# A nanobody against an AlpA family regulator, side chain by side chain

The target was an AlpA family phage regulatory protein from Methylococcaceae, or possibly one domain of it. Its site was a largely helical surface, mixing exposed hydrophobic side chains with charged ones and bordered by loops.

Target sequence: MKQFFPSTIQFRKLPDVKESTGDSRTTHYRKIQDGLMTRPVSRGGGRVAWPGYEIDAINRARVSGFRDEAIKDLVTKLHELRSLETWA

Starting nanobody: QVQLVESGGGLVQAGGSLRLSCVVSGSISSIYIMGWYRQAPGKQRELVAAILFSGITKYVDSVKGRFTISKDNAKKTVYLQMNSLKPEDTADYFCNLFGLLGSGTSVWGQGTQVTVSS

This is the structural model for those sequences.
């Protein structure tokens, strides 16, 4: 039996993120600028991706009817949690 | 209104195990993140492990493979199973709840002391 360490992260590239959120590229990056979406993680060579669980959390909050202020607080918390990802 | 109560700390020999519990009283939103933080004497408080409402868990590198965070939604309780304890794990352990209730709110417990003797 394999032991799964919960710190393993599935990354989504922009096409998959857009499919998950329904947002255009322009809207996605505007949301990042506005603090309504997390910043991407560099994958080297100019490539970026987003942790899937962050996209899912933000989508879940919007489906649940939370307004932009709450989404910004969630994004701040998700960025804080990234300090745990830099060691994996 | 929301309160967190930690328990399960104590004195344990190196190599031993402890299970910390954090019981939530009051209302919890459907969007939340719970974490265990620790603070050793003279050090800043650090995040050790976190669990999201979705079940995703995260760990600081120094405890990976030794500590497991889990939750029991029915009991409104979050656990930290601490195995293979080392003297450097000695600290006051605090539970934290971040929940969305209009805007994000953060609630802390009073802490439970863990002392690991060599």
């Amino acid at each position: 039996m394999k032991q799964f360490f919960p710190s393993t992260i599935q990354f989504r590239k922009l096409p998959d993120v857009k499919e998950s959120t329904g947002d255009s590229r322009t809207t996605h990056y505007r949301k990042i600028q506005d603090g309504l979406m997390t910043r991407p993680v560099s994958r080297g060579g100019g490539r970026v991706a987003w942790p899937g669980y962050e996209i899912d959390a933000i989508n879940r909050a919007r489906v649940s009817g939370f307004r932009d202020e709450a989404i910004k607080d969630l994004v701040t918390k998700l960025h804080e949690l990234r300090s745990l990802e830099t060691w994996a | 209104q929301v309160q967190l109560v930690e328990s399960g700390g104590g004195l344990v020999q190196a190599g031993g195990s402890l299970r910390l519990s954090c019981v939530v009283s009051g209302s919890i939103s459907s969007i939340y993140i719970m974490g265990w933080y620790r603070q050793a004497p003279g050090k800043q408080r650090e995040l050790v492990a976190a669990i999201l409402f979705s079940g995703i868990t995260k760990y600081v590198d120094s405890v990976k493979g030794r500590f497991t965070i889990s939750k029991d939604n029915a009991k409104k309780t979050v656990y930290l199973q601490m195995n293979s304890l080392k003297p450097e794990d000695t600290a006051d352990y605090f539970c934290n709840l971040f929940g969305l209730l209009g805007s994000g709110t953060s609630v802390w417990g009073q802490g439970t002391q863990v002392t690991v003797s060599s």

Residues are numbered sequentially along each chain, with no antibody numbering scheme. Every complex here was modelled, and every binding outcome is a prediction rather than a measurement. Each mutant was built from, and compared with, the best design up to that point, called the baseline.

## The contacts around target Lys77 and Leu81

The first mutant put methionine in place of the binder's Ile33 and phenylalanine in place of Leu52. Both old residues lay against target Leu81, with Ile33 also touching Lys77 and Leu52 touching Tyr53. Following these replacements, the complex was predicted to be far less stable. No reliable binding geometry emerged. Both new side chains were still hydrophobic, so shape or size may have been the problem.

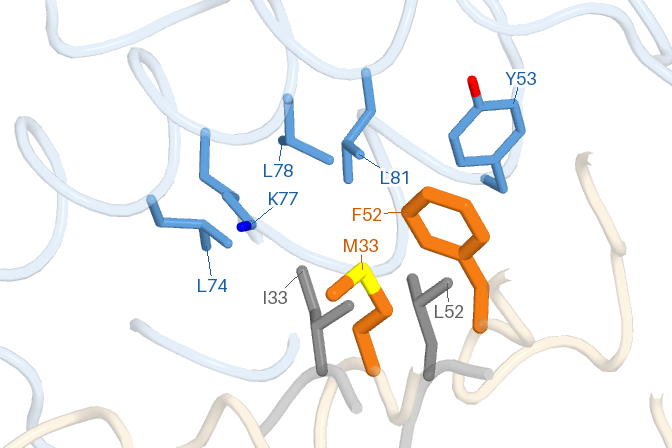
Methionine at 33 and phenylalanine at 52 near target Tyr53, Lys77 and Leu81, with old side chains gray, new ones orange and target residues blue. Here and below, any dashes link polar atoms that lie close in one sampled model; a bond that most other predictions lack is treated as absent in the text.

Next came tyrosine in place of Ile33 and tryptophan in place of Asn96, which had only grazed target Lys77. As for this pair, the binder ended up binding much worse in the model, with no settled position. Two large rings near the same lysine may have crowded it.

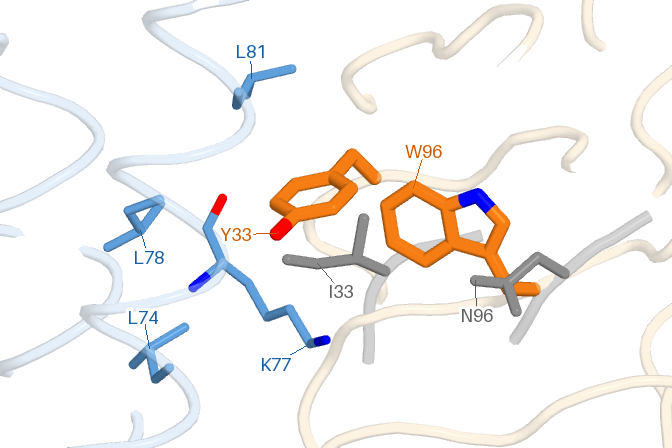
Tyrosine at 33 and tryptophan at 96 with target Leu74, Lys77, Leu78 and Leu81.

In the binder's CDR3, leucine went in place of Phe98 and phenylalanine in place of Leu101. Phe98 had covered target Asp73, Leu74 and Lys77, while Leu101 just brushed Phe66. With these replacements, predicted binding came out weaker than for the baseline, and the placement was uncertain. Leucine may have covered the helix less well than a flat ring, though either change could have been responsible.

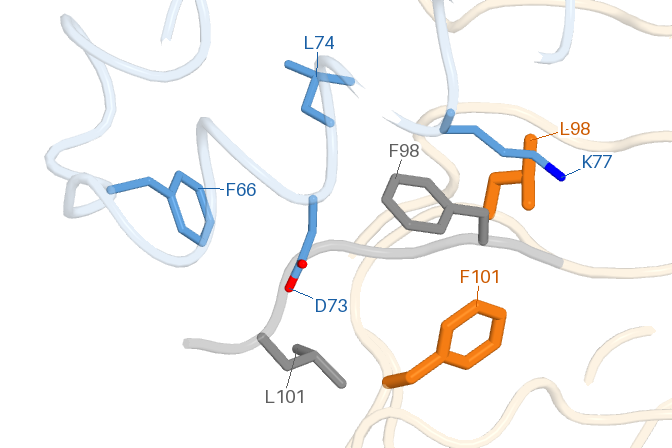
Leucine at 98 and phenylalanine at 101, laid onto the earlier pose, with target Phe66, Asp73, Leu74 and Lys77.

## CDR1, CDR2 and the helical face

Another mutant had aspartate in place of Ser30, which skimmed target Ser64, and glycine in place of Ile56, which rested on target Tyr53. Following these changes, the modelled complex was about equally stable, and the baseline stayed. Asp30 still skimmed Ser64, and Gly56 lightly touched target Phe5. The binder's Lys58 lost its hydrogen bond to Tyr53 and Leu100 left target Leu74, but new contacts formed with target Phe66, Ala70 and Glu85. Gains and losses may have cancelled.

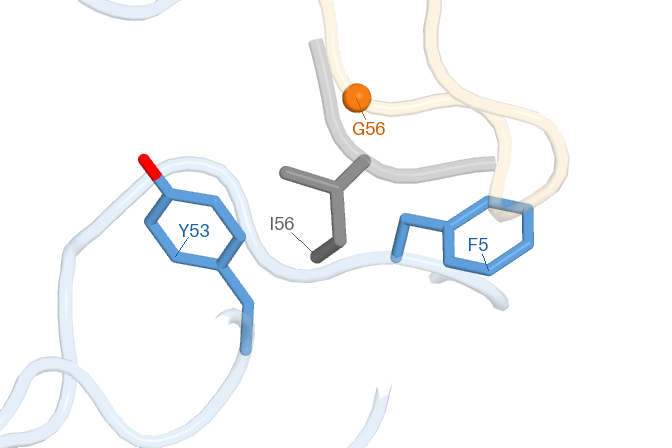
Glycine in place of Ile56, with target Phe5 and Tyr53.

Aspartate in place of Ile33 was then paired with tyrosine in place of Leu52, the two residues sharing target Leu81. As for this mutant, it ended up with far worse predicted binding and no dependable pose. Aspartate might seem a match for target Lys77, but a charge next to leucine is costly to bury, and the tyrosine added bulk.

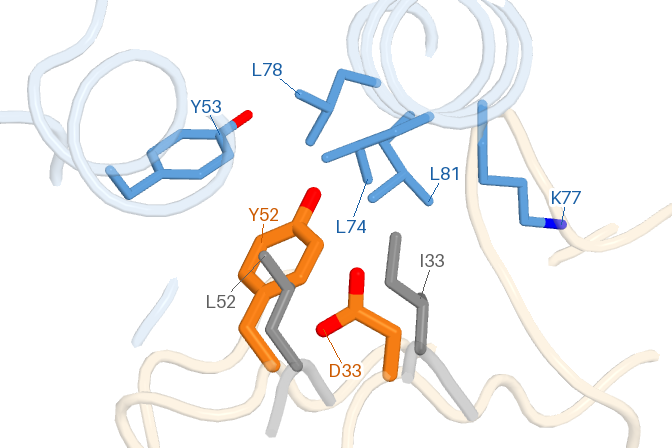
Aspartate at 33 and tyrosine at 52, laid onto the earlier pose, with target Tyr53, Lys77 and Leu81.

Within CDR2, glycine went in place of Ala50, at the edge of target Leu81, and arginine in place of Ile56, against target Tyr53. With both, computed binding came out weaker than the baseline's. The complex was too uncertain to show contacts or a cause.

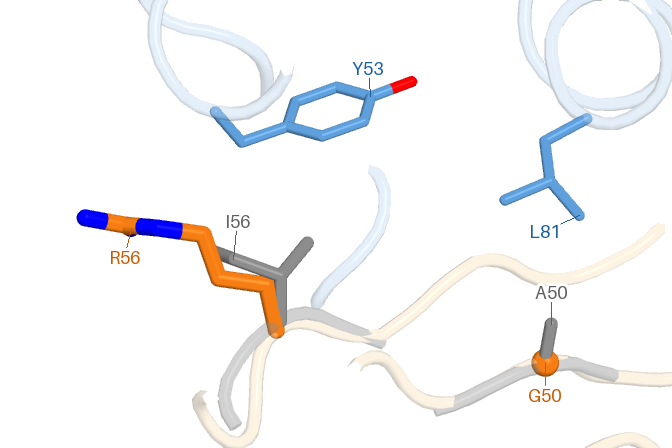
Arginine at 56 and glycine at 50, laid onto the earlier pose, with target Tyr53 and Leu81.

Asparagine in place of Ile33, the contact for target Lys77 and Leu81, came with tryptophan in place of Gly102, which lightly touched target Phe66 and Ala70. Following these replacements, the complex was predicted to be less stable, with no clear arrangement. A polar amide probably suited the hydrophobic patch poorly, and tryptophan may have lacked room.

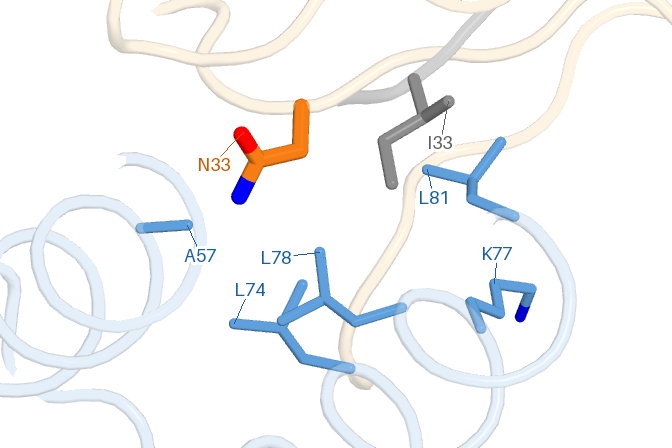
Asparagine in place of Ile33, with target Leu74, Lys77, Leu78 and Leu81.

Threonine in place of Ile33 was tried alone, changing only that contact with target Lys77 and Leu81. As for this replacement, the binder ended up binding far worse in the prediction and could not be placed reliably. Threonine branches like isoleucine but is shorter and polar. Together with the other mutants here, this suggested that the patch needed both isoleucine's shape and its hydrocarbon surface.

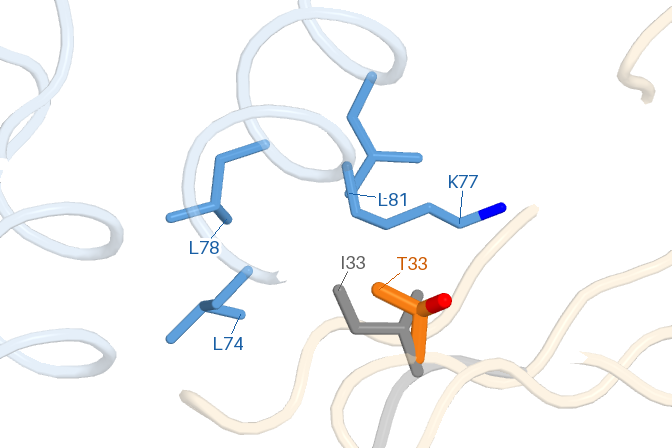
Threonine at 33, laid onto the earlier pose, with target Leu74, Lys77, Leu78 and Leu81.

Asparagine then went in place of Lys58, which had hydrogen-bonded to target Tyr53 and lain along Tyr53, Leu81 and Leu84. With this change, predicted binding came out about equal to the baseline, which was kept. The nanobody sat differently, however: Asn58 hydrogen-bonded to the backbone of target Ser64 and touched Gly65 and Phe66. The tie therefore said little about how asparagine suited the original spot.

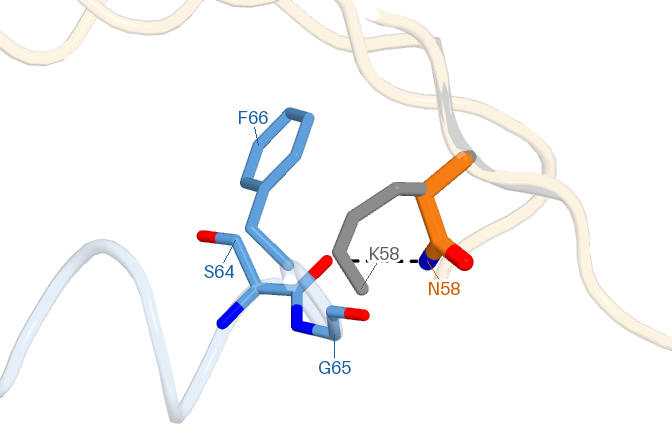
Asparagine in place of Lys58, with the old binder laid onto the new pose beside target Ser64, Gly65 and Phe66.

## Target Arg60 and the CDR3 side

The next mutant carried methionine in place of Phe53, whose ring lay on target Ala57 and Arg60, and isoleucine in place of Gly104, whose backbone hydrogen-bonded to target Asp73. Following these replacements, the modelled complex was less stable and poorly defined. Aromatic rings pair well with arginine, so losing one may have hurt, as may restricting the backbone at 104.

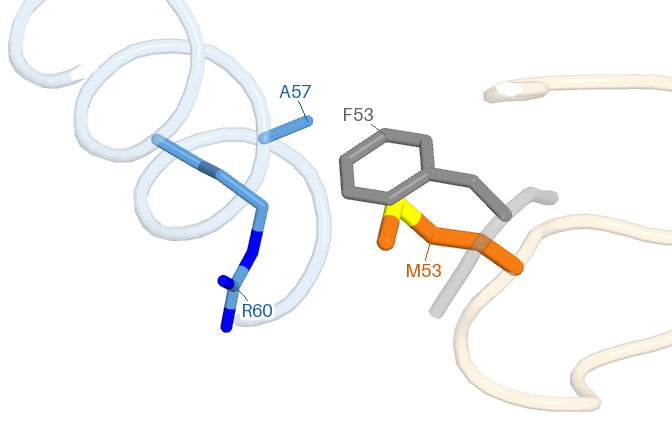
Methionine in place of Phe53, with target Ala57 and Arg60.

Leucine in place of Phe53 and glutamate in place of Phe98 removed the rings from target Arg60 and from the Asp73, Leu74 and Lys77 patch. As for this pair, the binder ended up with much worse expected binding and no trustworthy pose. Besides the lost ring surface, glutamate may have been repelled by Asp73.

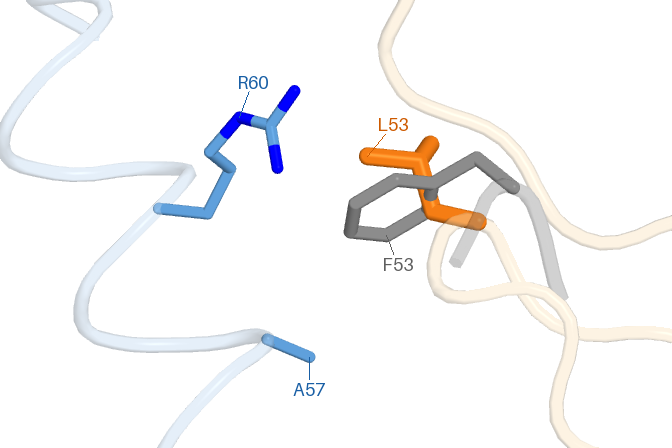
Leucine at 53, laid onto the earlier pose, with target Ala57 and Arg60.

Isoleucine went in place of Thr105, a CDR3 residue with no consistent target contact. With this replacement, predicted binding came out stronger than for the baseline, and the mutant became the new baseline. Ile105 made no consistent contact either, so the contacts did not explain the gain. An effect on the loop's shape was one possibility.

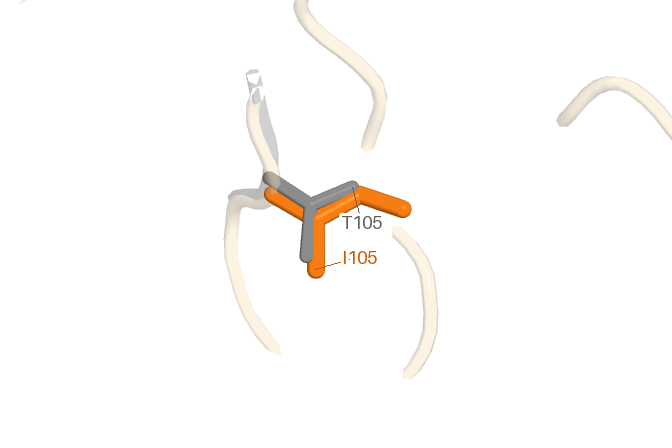
Isoleucine in place of Thr105, with no target residue close enough to draw.

Valine in place of Phe98, over target Asp73, Leu74 and Lys77, was combined with leucine in place of Gly102, near target Phe66 and Ala70. Following these changes, the complex was computed to be far less stable, and no convincing pose was found. Every mutant lacking the ring at 98 had lost ground, suggesting that its broad face mattered, although each also carried another change.

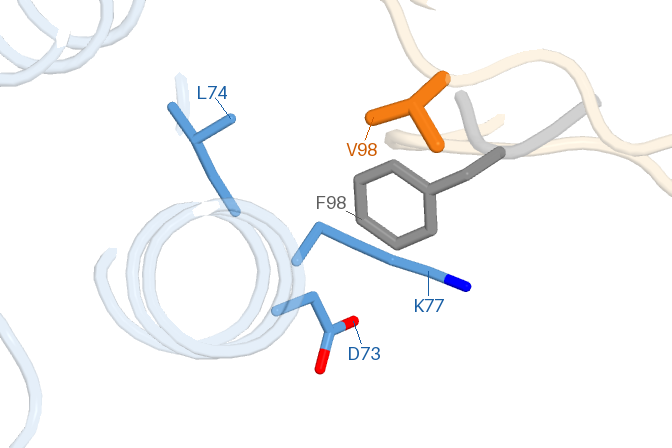
Valine in place of Phe98, with target Asp73, Leu74 and Lys77.

## CDR2 and the target's loops

Glutamine went in place of Tyr59 and valine in place of Gly102. Tyr59 had rested on target Trp87 and shared a backbone hydrogen bond with Glu85, while Gly102 bordered Phe66 and Ala70. As for this mutant, it ended up binding worse in the model. Gln59 only brushed target Glu85, Thr86 and Ala88, and Val102 only brushed Glu69 and Ala70. Losing the aromatic contact was a plausible cause, but so was adding bulk at 102.

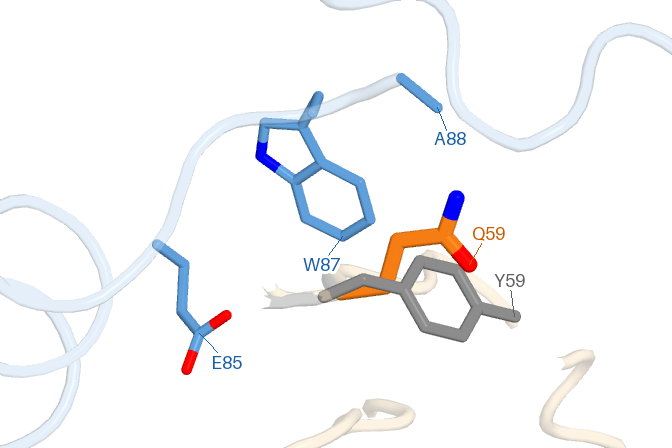
Glutamine in place of Tyr59, with target Glu85, Trp87 and Ala88.

Phenylalanine went in place of Ile56, the binder residue leaning on target Tyr53. With this single replacement, predicted binding came out far weaker than for the baseline, and the docking was unreliable. The ring apparently did not fit its surroundings as they stood.

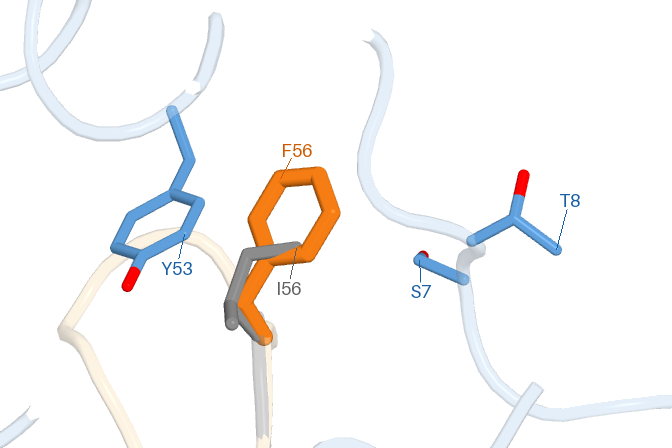
Phenylalanine at 56, laid onto the earlier pose, with target Ser7, Thr8 and Tyr53.

Phenylalanine in place of Ile56 was also tried with leucine in place of Lys58. Ile56 touched target Tyr53, and Lys58 lay on Leu81 and Leu84, hydrogen-bonding to Tyr53 and the Leu84 backbone. Following the two replacements, the complex was predicted to be more stable, and this became the baseline.

Phe56 kept the Tyr53 contact and reached target Ser7, Thr8 and Ile9. Leu58 nestled among target Tyr53, Leu81, Leu84 and Thr86, while the binder's Thr57 gained hydrogen bonds to Ser7. Leucine thus turned a harmful ring into part of a favorable pair, perhaps because a shorter, uncharged neighbor left it room and suited the hydrophobic surroundings. Leu58 was never tested alone.

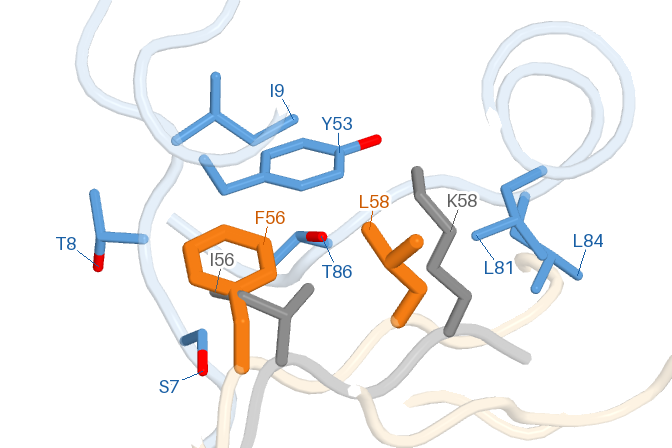
Leucine at 58 and phenylalanine at 56 with target Ser7, Thr8, Ile9, Tyr53, Leu81, Leu84 and Thr86.

Tryptophan went in place of Tyr59, which now lay against target Pro6, and threonine in place of Gly99, which had no lasting target contact. As for this pair, the binder ended up with better predicted binding, and both were kept. Trp59 stayed on Pro6, Thr99 remained without a steady contact, and the binder's Leu100 lost touch with target Leu74. A broader ring may have suited the proline, but the contacts did not reveal which replacement helped.

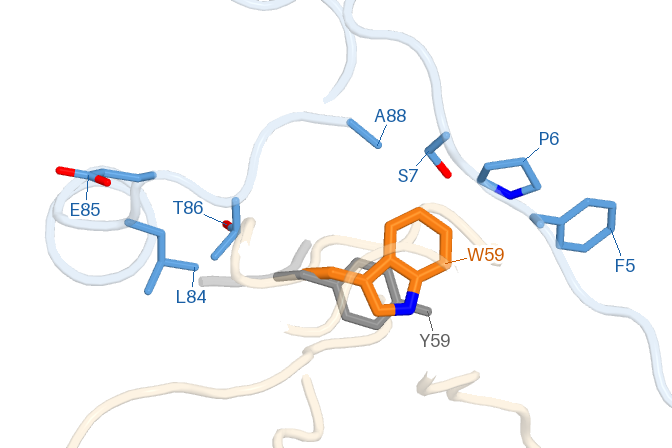
Tryptophan in place of Tyr59, with target Phe5, Pro6, Ser7 and Glu85.

## What the target wants from a binder

That last mutant was the best overall, carrying Phe56, Leu58, Trp59, Thr99 and Ile105. It was predicted to bind far better than the starting nanobody, with a confidently modelled interface.

Final nanobody: QVQLVESGGGLVQAGGSLRLSCVVSGSISSIYIMGWYRQAPGKQRELVAAILFSGFTLWVDSVKGRFTISKDNAKKTVYLQMNSLKPEDTADYFCNLFTLLGSGISVWGQGTQVTVSS

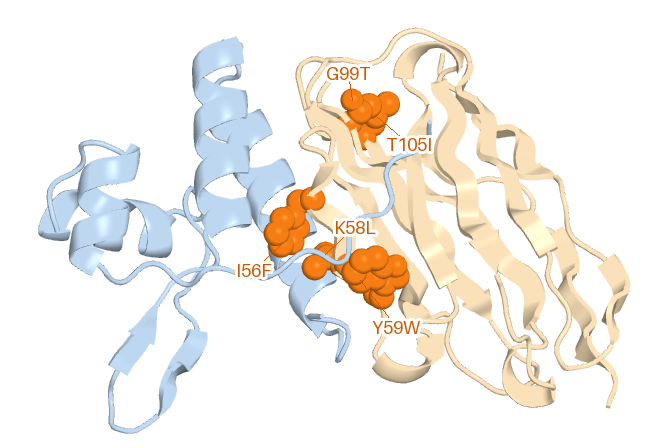
The final complex, with the target pale blue, the binder pale orange and side chains that differ from the start as orange spheres.

The predictions favored keeping a hydrophobic core: the binder's Ile33 on target Lys77 and Leu81, Leu52 on Tyr53, Phe53 on Ala57 and Arg60, and Phe98 across Asp73, Leu74 and Lys77. The evidence was most direct for Ile33, as the others were changed only in pairs. Around that core, the binder's Ile31 and Leu100 touched target Phe66, Tyr37 and Asn96 hydrogen-bonded to Lys77, and the Gly104 backbone bonded to Asp73.

They also favored extending CDR2 onto the target's N-terminal loop, with phenylalanine at 56 supported by leucine at 58, Thr57 hydrogen-bonding to target Ser7, and an aromatic ring at 59 against Pro6. Ile105 helped without a steady contact, and Thr99's own contribution was unresolved.

The changes to avoid, by these predictions, were polar or reshaped side chains at 33, rings at 52, loss of the rings at 53 and 98, and Phe56 beside Lys58. Larger residues at glycines 102 and 104 appeared only in losing pairs, so those positions looked safest left small.